Minibinder substitutions against the restart primosome assembly protein PriC from Frischella

Target PriC sequence: MPNSTTDLLDKFNRIIQQLTQNVEKYQHITLYSPCFDMSLFGNVPPKANYQFYLKEINQNYQKLCELIEKNNILPCLETIEYLTQRLINQIEALNRQLANIQTNDEPAKTNQSPQSLYERYNTNLDYLRRLQASKYELELSSNIVDKSKIALLNQRIYHCQQAIKQIELEIEQDINN

Starting binder sequence: SPPPEELAQQAGNFLAEVIKIATGEKPDPFTSEEAIDLMLSEEADKYVEEAAKREPEKAEEIRRAFRILRRIVQLLDN

In silico complex, binder last:
Amino acid sequence: MPNSTTDLLDKFNRIIQQLTQNVEKYQHITLYSPCFDMSLFGNVPPKANYQFYLKEINQNYQKLCELIEKNNILPCLETIEYLTQRLINQIEALNRQLANIQTNDEPAKTNQSPQSLYERYNTNLDYLRRLQASKYELELSSNIVDKSKIALLNQRIYHCQQAIKQIELEIEQDINN
Amino acid sequence: SPPPEELAQQAGNFLAEVIKIATGEKPDPFTSEEAIDLMLSEEADKYVEEAAKREPEKAEEIRRAFRILRRIVQLLDN
């Protein structure tokens, strides 16, 4: 039985494959202005399509894989962390953009910040809800409870709650003071 | 393209070295699943702190590497 939790880059690869299919579904759409902040995606040529953003995602994924391939990653851990977070942010931003195509309204375009504080907040709230649901289902199973799985879920829940709290503080600072 | 399990293997190698410092015995090799689970568990915190106490010249390096490596694993897990 395949174990998706032990193959961290395999999960990433599957997510990128799904994203590729979604981008291909909308490849007919021409973009006349950037969809995202330049800090998240590079300079977009005029008259692009979503394939441009996917190409940058794939390039960043390849860089991450190259760094992880090294015999000793300890000197590169900060770079690996940065690229991992950037890649996640890029994937989430493009996914959300493509999901919004199916609605009558797209989010208002401002100075493009695909990882706005409110977007990050909602993303973490959805993740928290899913983690709590998973924990609840494990606790409902009979007395054969995998204590390491429950402990792992508790730790993920704790870290997600800390991320949410930090985002809430950033939102409060951004609104006033 | 790089093998899909490379990061989990390197996390396991880091944990094995930390446990060797903390207990004096190198553990049996971890599977990728075991390495990820341990990296994210509170048990690993105990090994890191004990290793830091036993090798104080490396303590800051060990703690920093663990904190960052755990964060990378957490990010990739979601």

Every verdict on binding is a prediction from a modelled interface, with structures and outcomes alike computed rather than measured.

Mutant 1. With the starting binder as the reference, what does L75->V in its helix 4 do?

Prediction: The modelled interaction gets much weaker. Binder L75 rests against target T84, Q85 and I88, whereas the mutant cannot be placed reliably. Valine is probably too short to reach this patch.

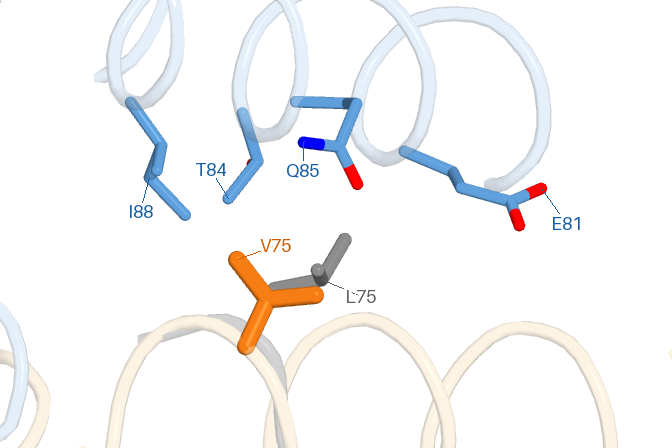
L75->V overlaid on the reference pose near target T84, Q85 and I88, with the old side chain gray, the new one orange and target residues blue. The close-ups each come from a single predicted structure, whose polar contacts are dashed; the description keeps to bonds found in a majority of the models.

Mutant 2. How does I72->Y, one helical turn away, fare?

Prediction: It is predicted to be severely damaging. Binder I72 fits among target L77, I80 and E81, and tyrosine leaves no dependable binding mode. Its ring may be too bulky for that space.

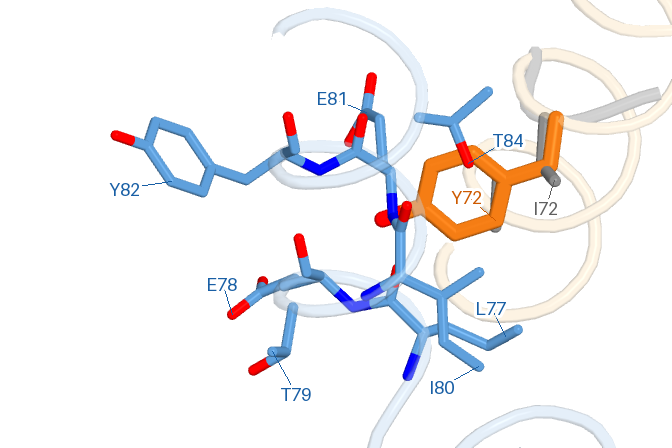
I72->Y overlaid on the reference pose near target L77, I80 and E81.

Mutant 3. What follows from Q10->E + S32->F + E33->S + L40->N in helices 1 and 2?

Prediction: This is a far poorer predicted binder, with no convincing placement. In the reference, binder Q10 hydrogen-bonds to the backbone of target I68, K70 and I73. Binder E33 meets target T6, while binder S32 only grazes it and L40 has no lasting contact. Glutamate would lack glutamine's hydrogen-bond donor, but no single substitution can be blamed.

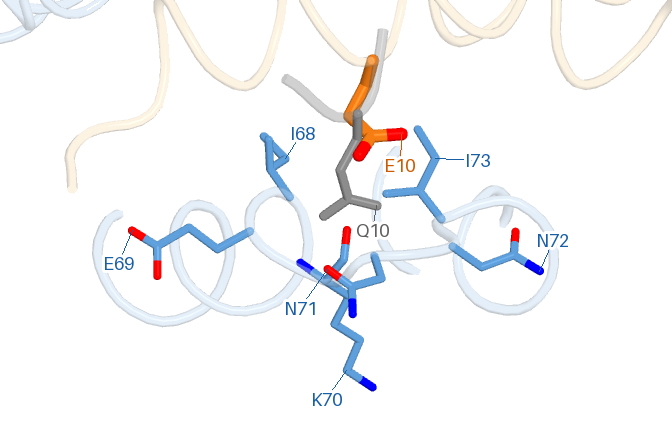
Q10->E beside target I68, K70 and I73.

Mutant 4. What is the effect of I68->H in helix 4?

Prediction: The modelled interaction gets stronger, and this mutant becomes the reference. Isoleucine lay against target L77, E78 and E81. Histidine keeps the packing with L77 and E78 and hydrogen-bonds to E81, so a polar ring seems to suit this partly acidic surface.

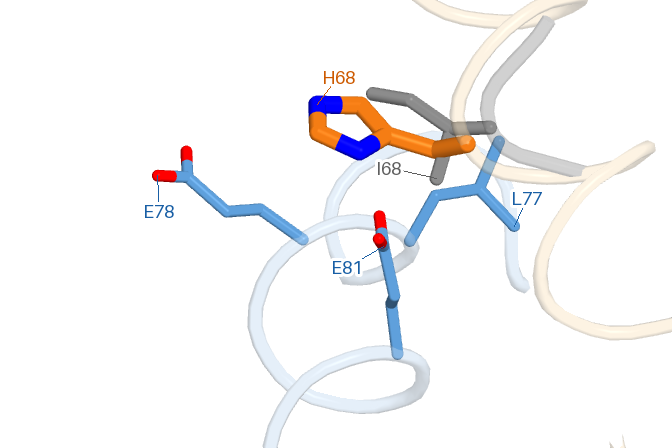
I68->H beside target L77, E78 and E81.

Mutant 5. How does Q10->F in helix 1 compare?

Prediction: It is predicted to be tolerated, and the reference stays. The backbone hydrogen bonds of binder Q10 give way to packing against target I73 and L74. The binder shifts, bringing its P3 against target L9 and C65. The new packing may offset the lost bonds.

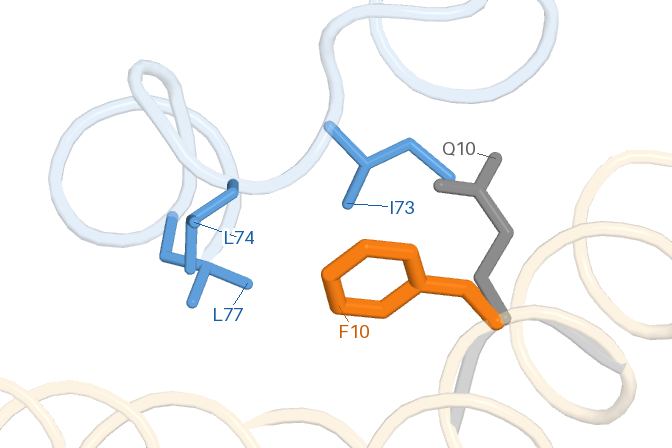
Q10->F near target I73, L74 and L77, with the old binder overlaid on the new pose.

Mutant 6. What does P4->Y + E33->A + H68->Y + L69->W do, across helices 1, 2 and 4?

Prediction: The predicted effect is strongly negative, and the docking becomes uncertain. In the reference, binder P4 touches target E69, binder E33 skims target T6, and binder H68 and L69 share target L77. Larger rings might crowd L77 and disturb the bond to target E81, though the substitutions cannot be separated.

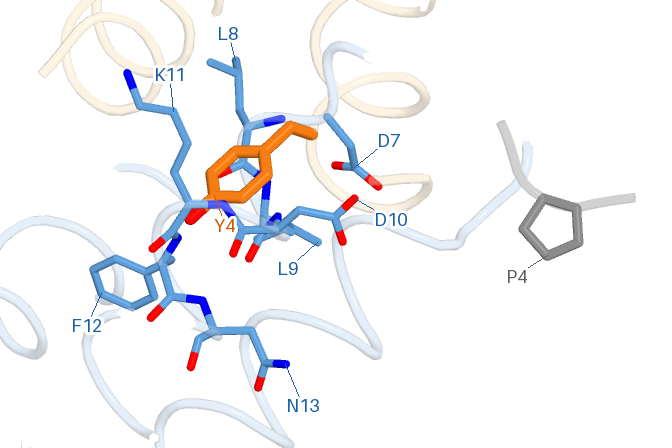
P4->Y overlaid on the reference pose near target D7, L8 and L9.

Mutant 7. What happens with H68->R alone?

Prediction: It is a poorer predicted binder. Arginine still lies against target L77 and E78, and a salt bridge replaces the hydrogen bond to target E81. Binder P4 also gains contact with target D7. These contacts do not explain the decline.

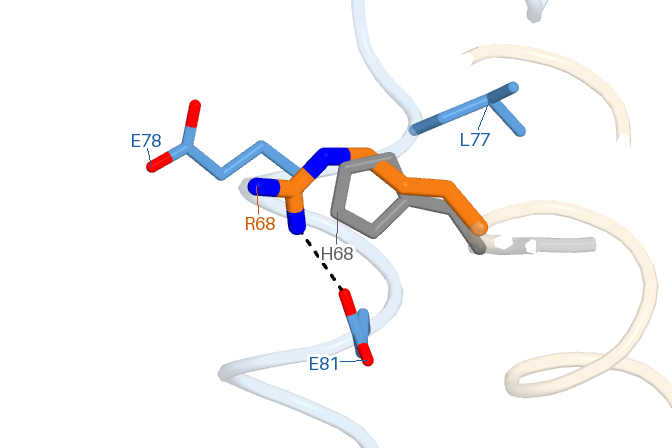
H68->R beside target L77, E78 and E81.

Mutant 8. How does A65->N in helix 4 fare?

Prediction: It is predicted to be highly advantageous, and joins H68 in the reference. Alanine only brushed target L77, whereas asparagine sits firmly against it. Longer reach probably helps, although this modest change in contact hardly accounts for so large a gain.

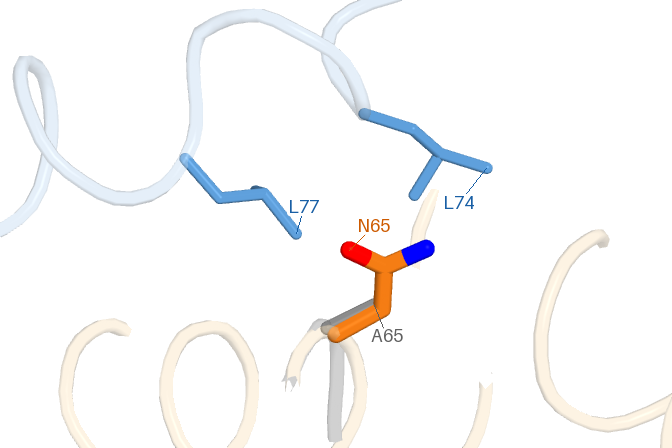
A65->N beside target L74 and L77.

Mutant 9. What comes of Q10->N + S32->H + N65->D + H68->I?

Prediction: The modelled interaction gets far weaker, and no reliable complex emerges. Binder position 10 has less reach toward the target backbone, position 65 puts a negative charge by target L77, and position 68 can no longer hydrogen-bond to target E81. Binder S32 had only grazed target T6. Undoing the gain of mutant 4 probably contributes, but each substitution's share is unknown.

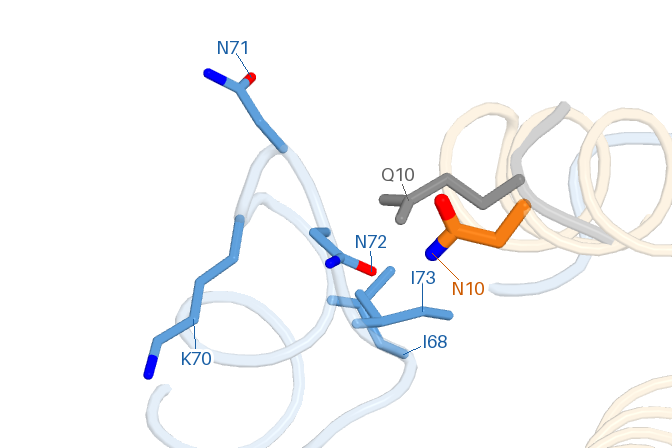
Q10->N overlaid on the reference pose near target I68, K70 and I73.

Mutant 10. What does H68->R do now that the binder carries N65?

Prediction: The predicted effect is again negative. Arginine keeps the packing with target L77 and E78, but exchanges the hydrogen bond to target E81 for a salt bridge to E78. Binder D77 also forms a salt bridge with target K11. Since pairing with either glutamate brings no net benefit, the compact histidine may simply fit better than a long, flexible side chain.

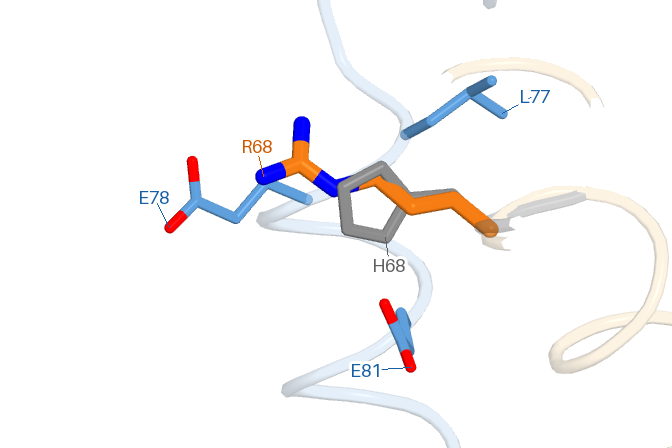
H68->R with target L77, E78 and E81.

Mutant 11. How does E5->S + I36->H + N65->M + L76->I compare?

Prediction: It is predicted to be damaging. Binder position 5 loses its faint contacts, and position 36 in helix 2 lets go of target L8. Binder position 76 in helix 4 keeps target L8 but trades F12 and T84 for a backbone hydrogen bond to K11. Binder M65 reaches target L74 as well as L77, yet the binder shifts and its I72 leaves target L77. The lost hydrophobic packing plausibly outweighs the additions.

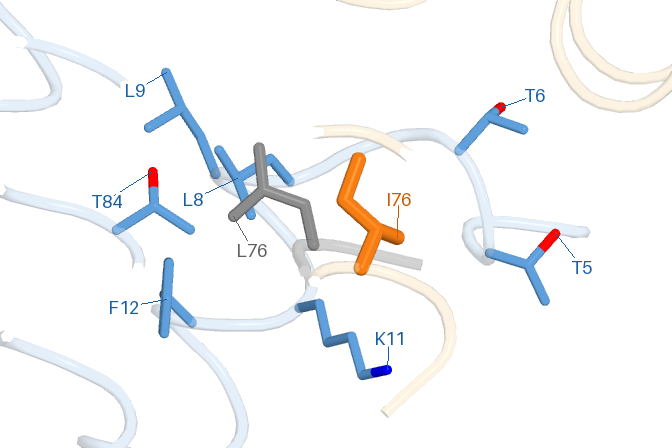
L76->I beside target L8, K11, F12 and T84.

Mutant 12. What is the result of P2->A + S32->V + L69->P + I72->W?

Prediction: This is a much poorer predicted binder, without a trustworthy pose. Binder P2 and S32 were peripheral, but its L69 met target L77 and its I72 met target L77, I80 and E81. Proline may distort helix 4, and tryptophan may overfill position 72, as tyrosine seemed to.

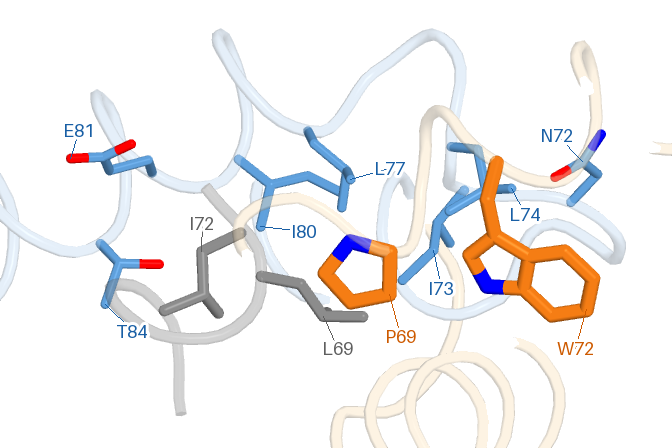
I72->W and L69->P overlaid on the reference pose near target L77, I80 and E81.

Mutant 13. What does E5->D + E6->K + A11->I + D77->T do in helices 1 and 4?

Prediction: The predicted effect is positive, and all four substitutions enter the reference. Binder E6 sat near the like charge of target D7, whereas K6 lies against target E69 and hydrogen-bonds to its backbone. Binder I11 now brushes target L8, and binder N65 adds target L74. However, binder D5 sits close to target D7, and binder T77 lacks the earlier backbone hydrogen bond to target K11. The charge reversal is a plausible contributor, but no mutant isolates it.

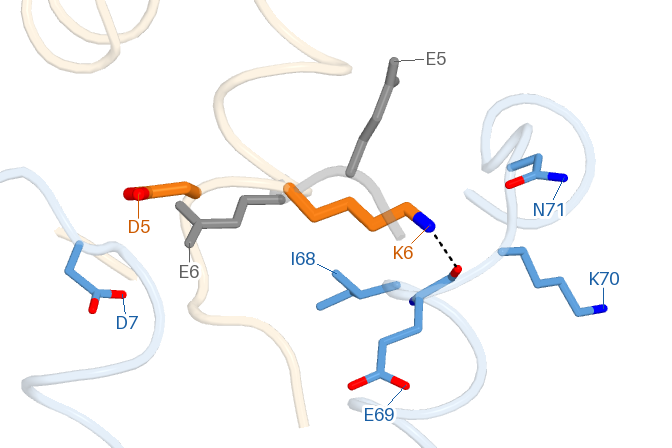
E6->K and E5->D beside target D7 and E69.

Mutant 14. How does S1->Y + I36->N + L69->V + L76->T fare?

Prediction: The modelled interaction gets weaker. Binder position 1 still has no lasting contact, and binder V69 retains target L77. Binder N36 loses target L8, while binder T76 keeps it but gives up target L9 and T84 for a backbone hydrogen bond to target K11. Binder N65 also loses target L74. As in mutant 11, thinner packing around target L8 is a likely cause.

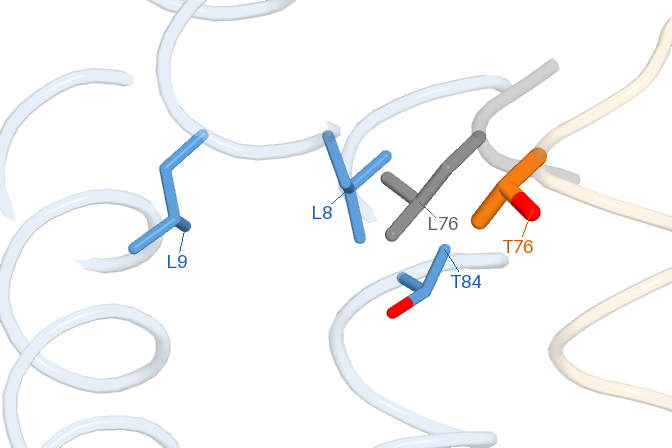
L76->T beside target L8, L9 and T84.

Mutant 15. What happens with L69->F in helix 4?

Prediction: The predicted effect is neutral, so the reference stands. Leucine touches target L77, and phenylalanine extends to target I73 and L74 too. There seems to be room for the ring, but the contacts do not show why it gains nothing.

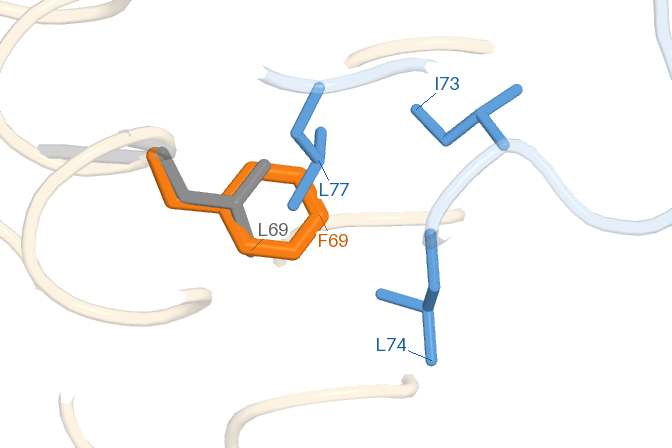
L69->F beside target I73, L74 and L77.

Mutant 16. What does P4->R do near the start of helix 1?

Prediction: It is predicted to be tolerated and is not carried forward. Both side chains merely skim target D7, which suggests a peripheral position. Binder L76 loses target L9 at no apparent cost.

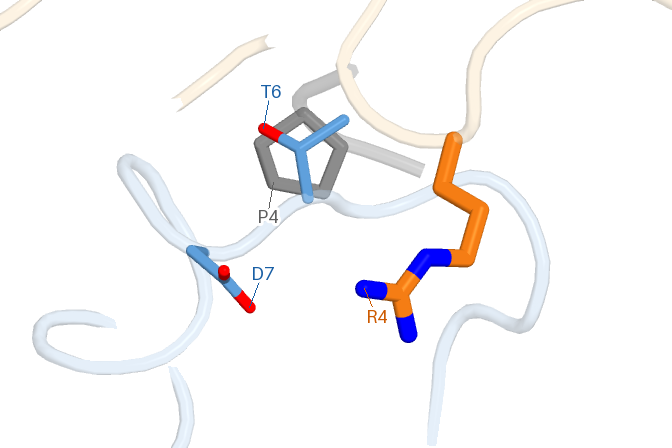
P4->R near target T6 and D7, with the old binder overlaid on the new pose.

Mutant 17. How does N78->Q at the binder's C-terminus compare?

Prediction: The modelled interaction is about unchanged, and the reference is kept. A glancing contact with target K11 becomes a backbone hydrogen bond, which may be worth little at a mobile chain end.

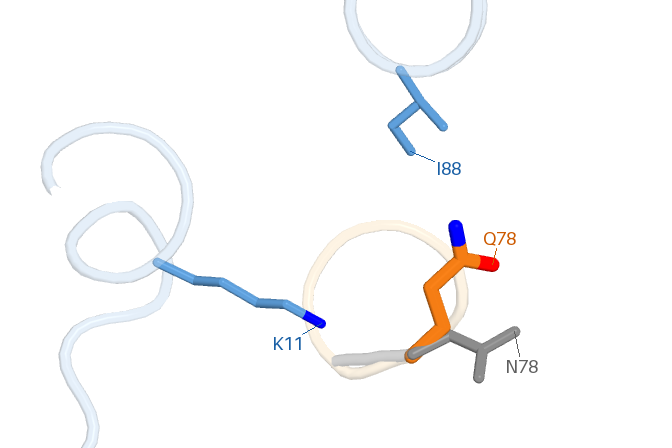
N78->Q beside target K11 and I88.

The best design overall is mutant 13, a far better predicted binder than the start, with a confidently modelled interface. It carries E5->D + E6->K + A11->I + A65->N + I68->H + D77->T.

Final binder sequence: SPPPDKLAQQIGNFLAEVIKIATGEKPDPFTSEEAIDLMLSEEADKYVEEAAKREPEKAEEIRRNFRHLRRIVQLLTN

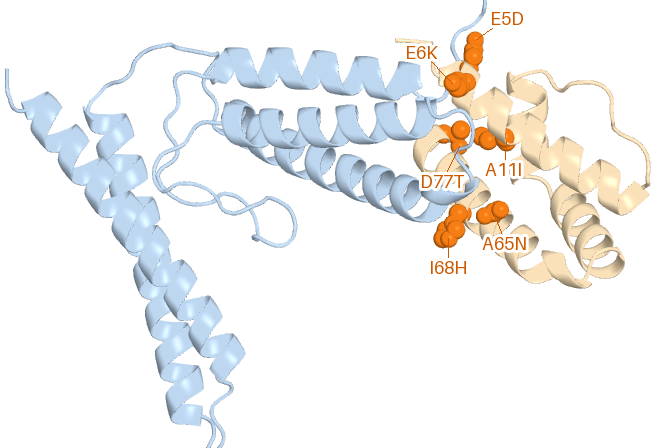
The whole final complex, with the target pale blue, the binder pale orange and side chains that differ from the start as orange spheres.

Against PriC, the predictions favor an interface built on binder helix 4, lying along the target helix from L74 to I88. They favor isoleucine at binder position 72 against target I80 and E81, and leucine at 75 against target T84, Q85 and I88. The best-supported gains are asparagine at binder position 65, beside target L77, and histidine at 68, bonded to target E81. Binder position 69 accepts leucine or phenylalanine.

The favored design also covers target L8 with the hydrophobic binder residues L7, I36 and L76, and target L74 with binder F14, although none was varied alone. Binder position 10 can meet the target loop around I73 with either glutamine's hydrogen bonds or phenylalanine's packing. Lysine at binder position 6 appears to suit its acidic surroundings, on the evidence of a combined mutant only.

In the binder, the predictions argue against valine at 75, large aromatic rings at 72 and arginine in place of H68, despite its salt bridges. Less directly, they disfavor proline within helix 4 and giving up the packing of I36 and L76 together.